Sequence changes in a minibinder against an ACT domain-containing protein

The target is an ACT domain-containing protein from unclassified Candidatus Omnitrophota.

Target sequence, possibly a single domain: MIKAVLERQLMISVNNDVGMLAAVTSVITSTGINLLANCAYAIDNKAAFMFVTDDNNAAKKLLESHNVGVQEEEVIILSIDNKPGVLRAVTDKIAEAGIDLTLMYGSVDPGAELARIVMVAKNNLDVMMLIKTELERS

Starting binder sequence: SSPSKEEILEFLEAALKLFGYPNPEKKAEEITEKILKEMEKNNADFVTIPFLPGGKPPFFSVFKRKS

Here is the predicted structure of the unmutated complex.
């Protein structure tokens, strides 16, 4: 299976404080909101936490009520079979089409039947059309 | 349990090649060794890896599931 959908991603920036990231995650999940995808990275003394939830509006309001600034961005969520060669087939096609991604992240998780990859491009619709016309199958 | 070397390599090689890194297979091997050591140290169950233009891999975060 190869399938892509457009979604909203939330992003917060914090000082590089691991305790803060855990606190944010706990606050969101304690209200019943589920994290569908997440990633953290650090540049210099800042950390960015990117995540997709099943109720992004509620998650954003919750974080803002705790004085955490939240940015939103449109992303592509790619769902693929968690088996060898499937991811490479997608990324090779993206490269062949000359599409530059500005962000890509995913989890390597042997317990998952599907791999979920988050991608951002300058024009996400170019990626969506490529996947839907040339790659998407059950 | 935790991902295999091959599963980590699969993800890294695809992403490094797409983002235009030189010698993506060799770079993937180097980053995989670091990830596996960190996962063993933390008894981790999975790893997340971001890629950005001009970013310096290996950025990654290892996670343990709550039990």

All structures and binding outcomes described here are computed predictions, and none was measured experimentally.

Round 1 applies Phe46Tyr and Thr48Asp to the starting design, which is the reference until an improved variant replaces it. Both residues lie in the binder's first strand, Phe46 against target Asp109 and Thr48 against target Ser107. Given these changes, the variant is expected to fall far short of the reference in binding. Tyr46 still meets Asp109 and Asp48 hydrogen bonds to Ser107, while binder Ala14 loses target Arg88. These modest shifts do not explain so large a drop.

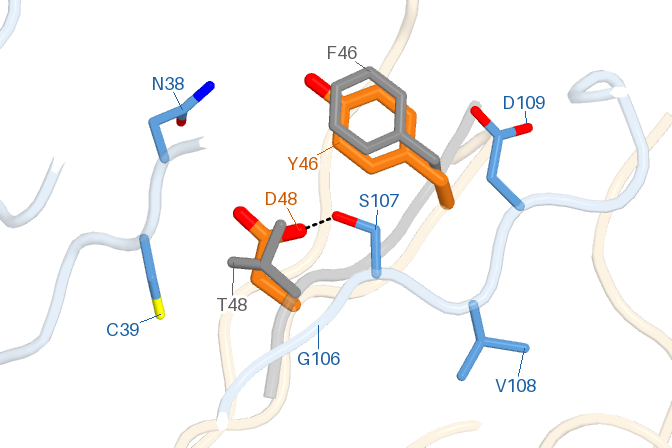
Thr48Asp and Phe46Tyr near target Ser107 and Asp109, with old side chains in gray, new ones in orange and target residues in blue. These views use one predicted model apiece and draw its polar contacts as dashes; the text counts only contacts that most of the models share.

Round 2 combines Pro3Tyr in the first helix with Pro50Val in the first strand. Pro3 touches target Val108 and Pro110, and Pro50 touches target Cys39 and Tyr41. In short, the prediction is better binding, and this variant becomes the reference. Tyr3 has no stable partner, Val50 rests on target Cys39 and Tyr105, and binder Ile8 gains target Val108. Valine favors strands and supplies the backbone amide hydrogen that proline lacks, a plausible benefit, although this round cannot separate the two changes.

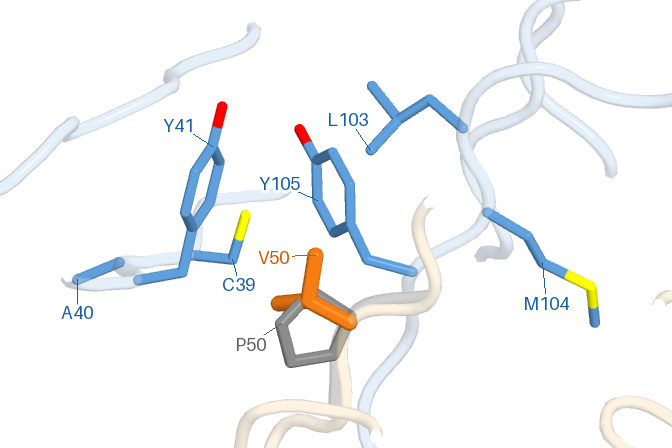
Pro50Val near target Cys39, Tyr41 and Tyr105.

Round 3 makes Leu18Met and Leu52Ile. Helical Leu18 sits among target Thr91, Ile94, Ala95 and Leu101, and loop residue Leu52 lies against target Tyr41. By the model's reckoning, the variant binds about as well as the reference, which is retained. Met18 keeps all but Ala95, and Ile52 keeps Tyr41. Hydrophobic replacements of similar size probably cover much the same surface.

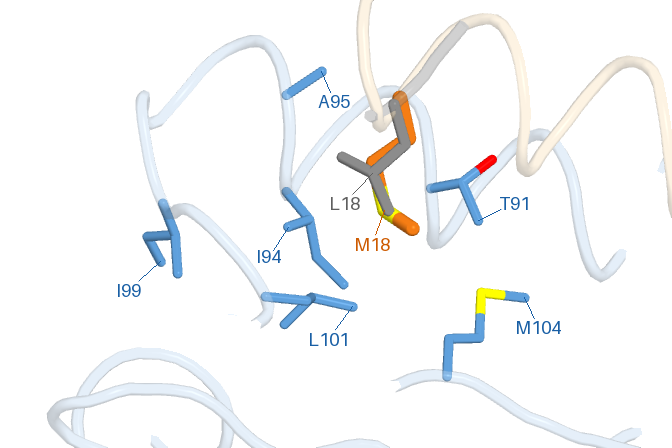
Leu18Met near target Thr91, Ile94, Ala95 and Leu101.

Round 4 tests Phe46Tyr alone, at the strand position touching target Asp109. Bearing this substitution, the binder is predicted to bind with essentially unchanged strength, and the change is not kept. Tyrosine makes the same contact, suggesting that the ring does the packing and the hydroxyl adds little.

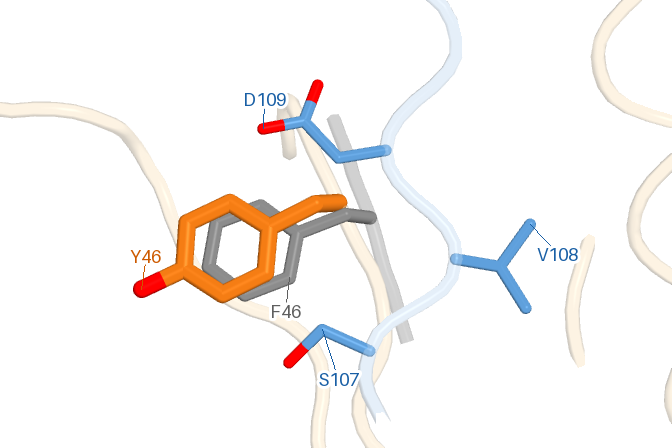
Phe46Tyr beside target Ser107, Val108 and Asp109.

Round 5 introduces Ala15Lys and Phe19Tyr into the first helix. Both original residues touch target Met104, and Phe19 also meets target Leu101. Following these changes, modelled binding is far weaker. The variant cannot be placed reliably on the target, so its contacts are unknown. A long, charged side chain and an added hydroxyl may suit this hydrophobic patch poorly, since burying polar groups costs them their contact with water.

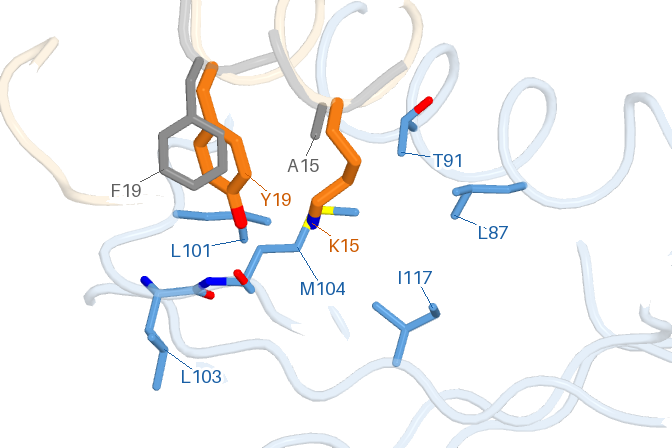
Ala15Lys and Phe19Tyr near target Leu101 and Met104, with the variant superimposed on the reference pose.

Round 6 pairs Phe51Asp with Phe59Tyr. The backbone of Phe51, in the first strand, hydrogen bonds to that of target Met104, while Phe59, in the second strand, touches target Tyr41 and Ala42. With this pair, the variant is expected to trail the reference by a wide margin. Asp51 preserves the backbone bond, and Tyr59 meets target Tyr41 and Ile43. Replacing a large hydrophobic ring with a charged residue that forms strands poorly may be costly, but neither change is isolated.

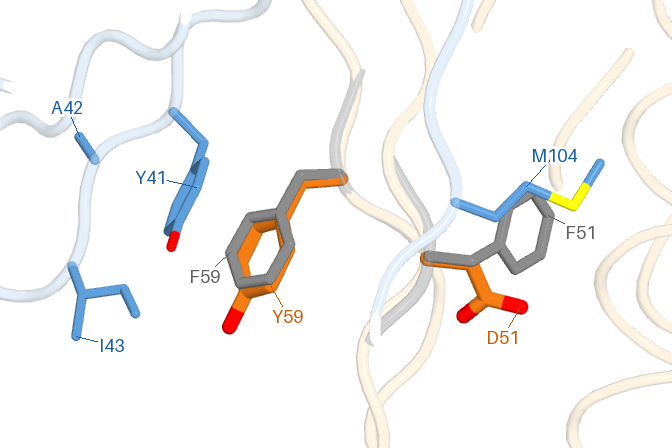
Phe51Asp and Phe59Tyr with target Tyr41, Ala42, Ile43 and Met104.

Round 7 makes Gly55Glu at a loop position without a persistent target contact. In brief, binding is predicted to stay about the same, and Gly55 remains. Glutamate also finds no partner, which probably explains why the added charge matters little.

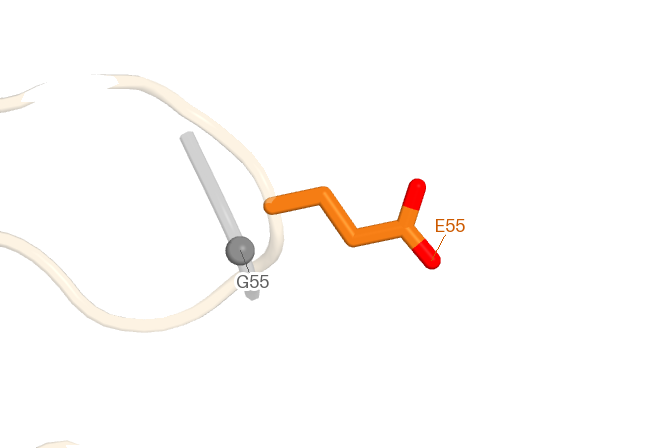
Gly55Glu, with no target residue near enough to be drawn.

Round 8 joins Leu18Met to Phe51Tyr. Leu18 contacts target Thr91, Ile94, Ala95 and Leu101, and Phe51 pairs with the backbone of target Met104. The model rates this variant a far weaker binder than the reference. Met18 again loses Ala95, and Tyr51 keeps the backbone bond. Because Met18 is tolerated in round 3, albeit with a different companion change, suspicion falls on Tyr51. The contacts do not reveal why its hydroxyl would hurt.

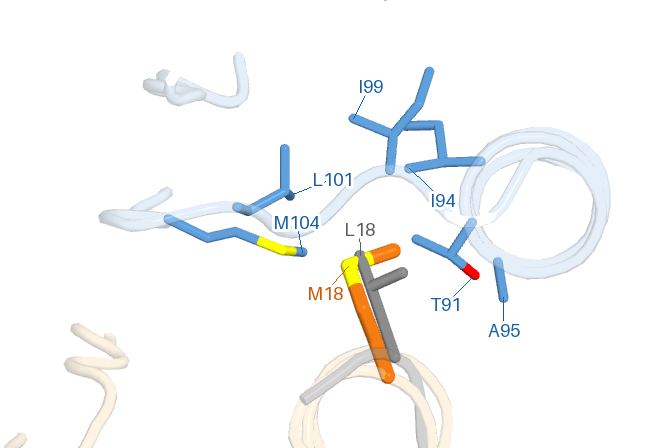
Leu18Met among target Thr91, Ile94, Ala95 and Leu101.

Round 9 tests Ala14Leu, where the binder helix meets Leu87, Arg88 and Thr91 of a target helix. Carrying leucine, the binder has about the same computed affinity, so Ala14 stays. Leu14 keeps Leu87 and Arg88 but loses Thr91. Elsewhere, binder Phe19 gains target Leu103 and binder Glu10 loses target Pro84, among other shifts, so gains and losses may cancel.

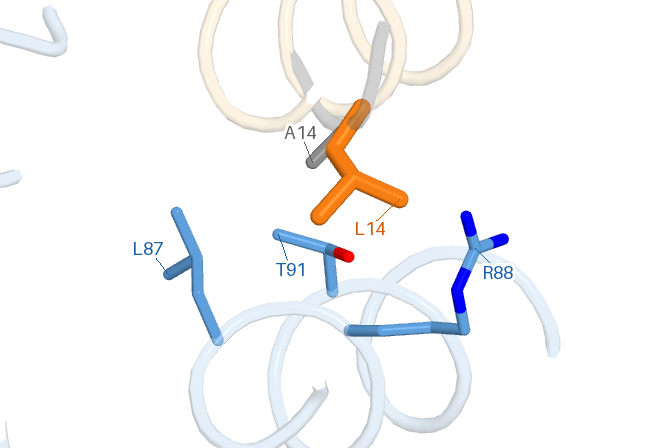
Ala14Leu facing target Leu87, Arg88 and Thr91.

Round 10 combines Ile8Val and Thr48Leu. Helical Ile8 touches target Val108, while Thr48 touches target Cys39 and hydrogen bonds to target Ser107. After these changes, the binder is predicted to bind much more weakly. Val8 still reaches Val108, and Leu48 lies against target Cys39 and Gly106 without the hydrogen bond. Looser packing at position 8 or an awkward shape at position 48 could be responsible.

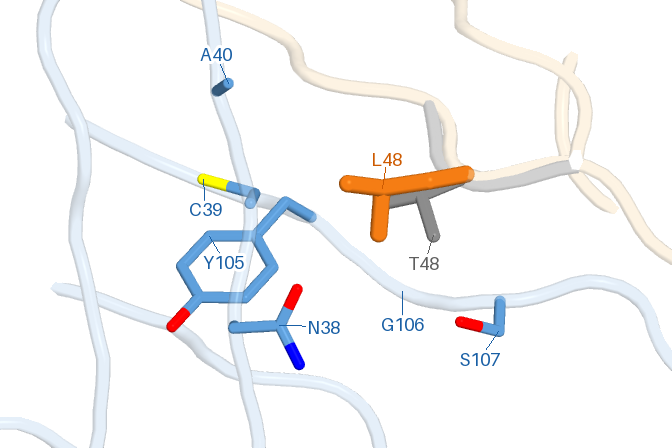
Thr48Leu near target Cys39, Gly106 and Ser107.

Round 11 makes Phe46Trp and Phe63Tyr. Phe46 rests on target Asp109, and Phe63, in the second strand, only grazes target Asn38. Given both changes, the variant is expected to roughly equal the reference, and neither is adopted. The new rings reproduce the old contacts, suggesting room for larger aromatic groups but little to gain from them.

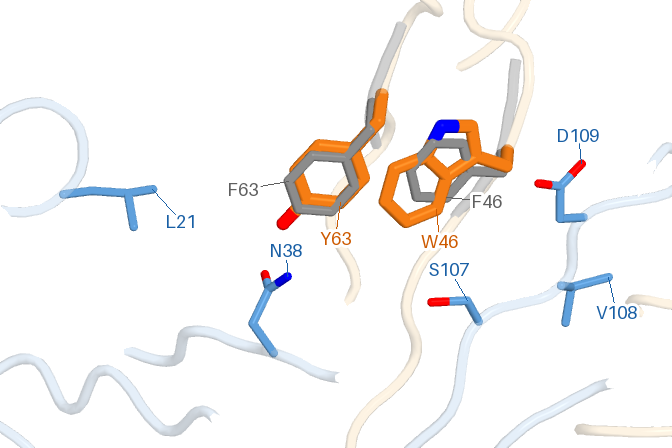
Phe46Trp and Phe63Tyr with target Asn38 and Asp109.

Round 12 applies Val50Pro, restoring the starting residue where valine touches target Cys39 and Tyr105. In short, the prediction is far worse binding. Pro50 keeps only Cys39, binder Thr48 loses its hydrogen bond to target Ser107, and binder Phe11 loses target Val108. Proline probably distorts the strand that pairs with the target. Since Tyr3 is still present, this result supports a substantial role for Val50 in the gain of round 2.

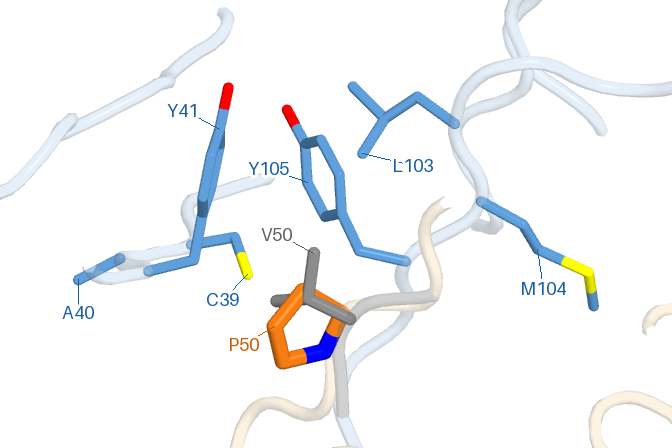
Val50Pro near target Cys39, Tyr41 and Tyr105.

Round 13 tests Thr48Asp alone, replacing the residue that touches target Cys39 and hydrogen bonds to target Ser107. By the model's estimate, the variant is about as good a binder as the reference, which stands. Asp48 keeps the bond but loses Cys39, while binder Vall50's neighborhood shifts enough to add a contact with target Tyr41. Each change from round 1 is thus tolerated singly, so that earlier drop may reflect their combination or the starting background, which contains Pro50.

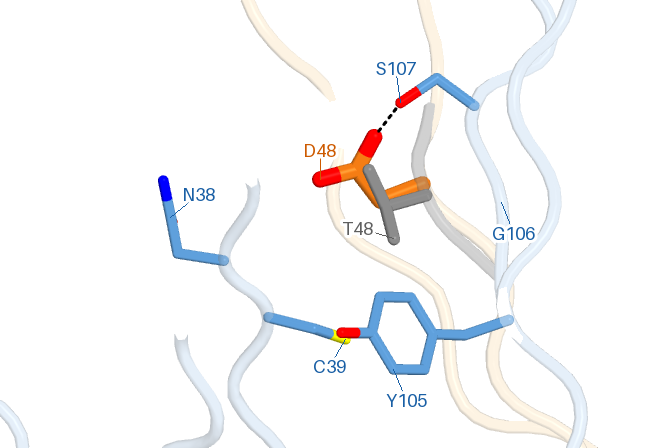
Thr48Asp beside target Cys39 and Ser107.

Round 14 makes Thr48Ile at the same site, next to target Cys39 and Ser107. With this substitution, predicted binding strength is about unchanged, and threonine is retained. Ile48 gives up the hydrogen bond and lies against target Asn38, Cys39 and Ser107. The bond therefore seems dispensable, at least when the replacement shares threonine's strand-favoring branch at the beta carbon, and its loss alone is unlikely to explain round 10.

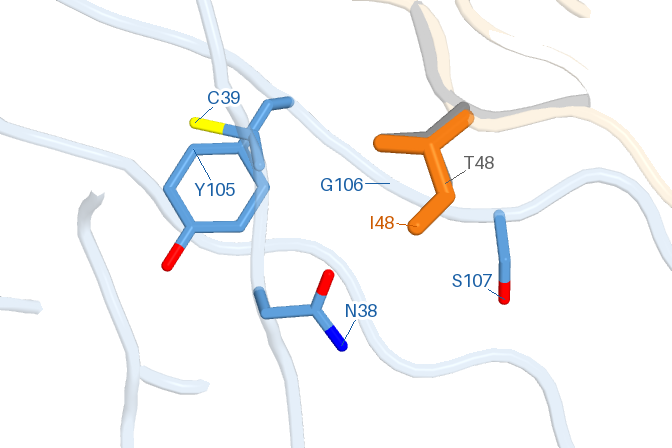
Thr48Ile beside target Asn38, Cys39 and Ser107.

Round 15 introduces Glu7Leu in the first helix, where glutamate touches target Pro110. Following this change, the binder is predicted to bind more strongly, and it becomes the reference. Leu7 settles against target loop residues Lys83 and Pro84. Binder Tyr3 and Glu6 also gain Pro84, binder Ala14 loses target Leu87 and Arg88, and binder Lys17 no longer lies near the like charge of Arg88. Leucine probably offers a better surface for the proline ring and the hydrocarbon part of lysine, drawing the helix toward this loop.

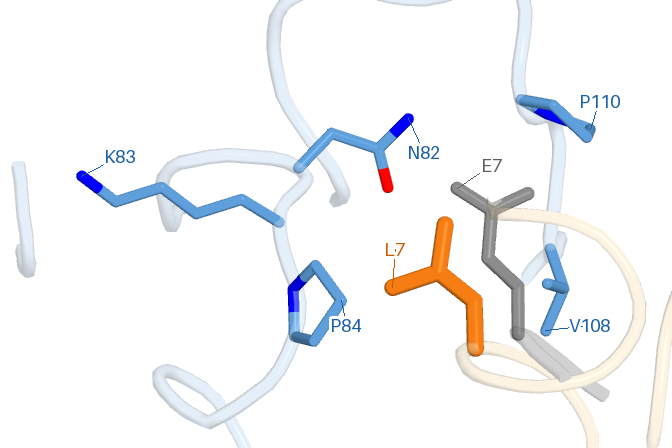
Glu7Leu near target Lys83, Pro84 and Pro110.

Round 16 tests Ala14Ile, at a helical position now touching only target Thr91. Given this change, the variant is expected to bind far less well than the reference. Ile14 reaches target Leu87 and Arg88 as well, but binder Glu10 loses its hydrogen bonds to their backbone, and binder Lys17 again approaches Arg88. Leucine is tolerated here in round 9, on an earlier reference, so size alone is an unlikely cause. Isoleucine's branch close to the backbone may wedge the helices apart.

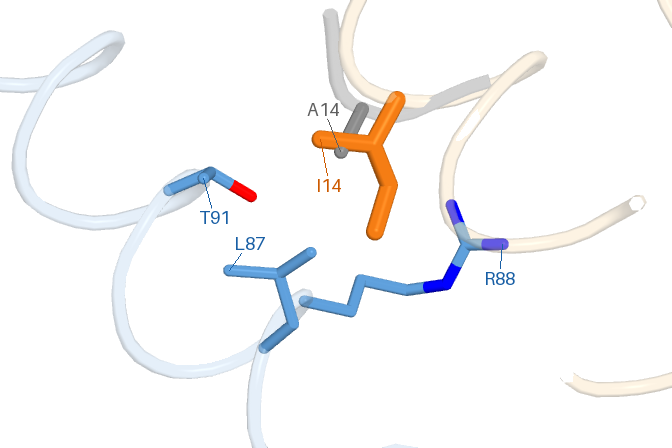
Ala14Ile facing target Leu87, Arg88 and Thr91.

Round 17 makes Val50Leu in the strand, over target Cys39 and Tyr105. Put briefly, the prediction is no real change in binding, and Val50 stays. Leu50 keeps both partners and adds target Tyr41 and Met50. The wider contact brings no evident benefit, suggesting that a hydrophobic residue with an ordinary backbone is sufficient.

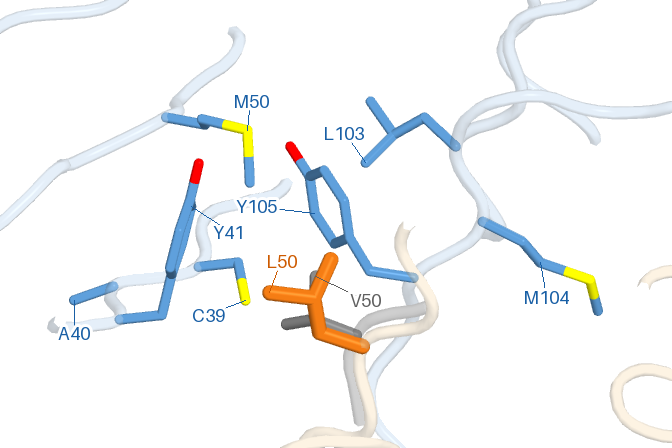
Val50Leu among target Cys39, Tyr41, Met50 and Tyr105.

Round 18 pairs Leu18Val with Leu52Phe. In this reference, Leu18 touches target Thr91, Ile94 and Ala95, and Leu52 touches target Tyr41. The model judges the variant a weaker binder. Val18 meets target Thr91 and Leu101 but misses Ile94 and Ala95, while Phe52 adds target Leu103. The shorter valine may underfill its site, although an effect of Phe52 cannot be excluded.

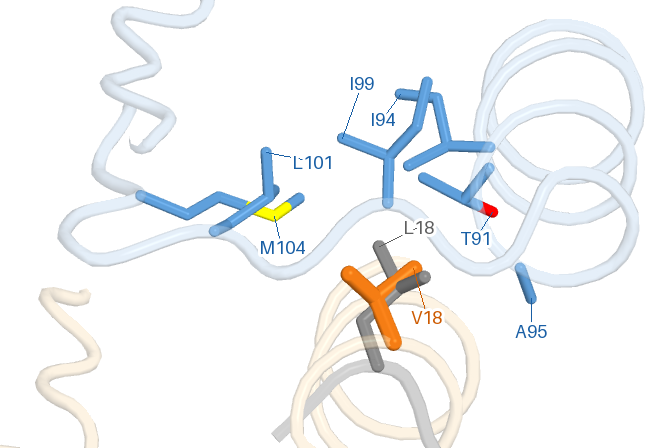
Leu18Val near target Thr91, Ile94, Ala95 and Leu101.

Round 19 tests Leu18Phe alone, against the same target Thr91, Ile94 and Ala95. Bearing phenylalanine, the binder is predicted to bind less strongly. Phe18 keeps these partners and adds target Leu101, but binder Tyr3 loses target Pro84 and binder Glu10 loses its hydrogen bond to target Leu87. The rigid ring may shift the helix at the expense of contacts farther along it.

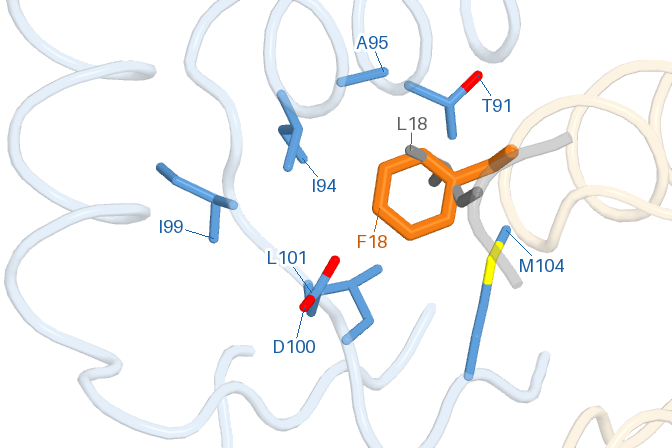
Leu18Phe near target Thr91, Ile94, Ala95 and Leu101.

The best design overall is that of round 15, which carries Pro3Tyr, Glu7Leu and Pro50Val and is predicted to bind far better than the starting design.

Final binder sequence: SSYSKELILEFLEAALKLFGYPNPEKKAEEITEKILKEMEKNNADFVTIVFLPGGKPPFFSVFKRKS

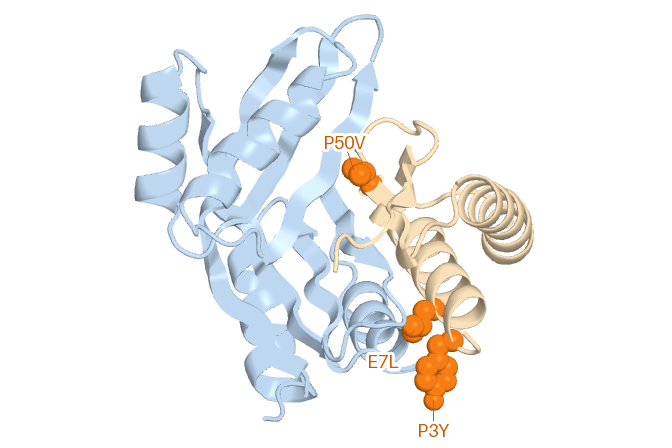
The final complex, with the target in pale blue, the binder in pale orange and side chains that differ from the start as orange spheres.

The predictions favor a binder that pairs a strand with the target and lays a helix alongside. Binder Val47, Ile49 and Phe51 form backbone hydrogen bonds with target Val108, Gly106 and Met104, respectively. In this binder strand, position 50 is well served by valine or leucine, and position 51 is safest as phenylalanine. Position 46 accepts other aromatic rings, and position 48 can accept threonine, isoleucine or aspartate.

In the binder helix, they favor Leu7 against target Lys83 and Pro84, Glu10 bonded to the backbone of target Gly85, Leu87 and Arg88, and Glu13 in a salt bridge with Arg88. Nonpolar binder Phe11, Ala15 and Phe19 cover target Met104, while a leucine-sized side chain at position 18 fits the target helix. The main things to avoid are proline at binder position 50, isoleucine at 14 and phenylalanine at 18. Paired changes also argue, less directly, against added charge or polarity at positions 15, 19 and 51.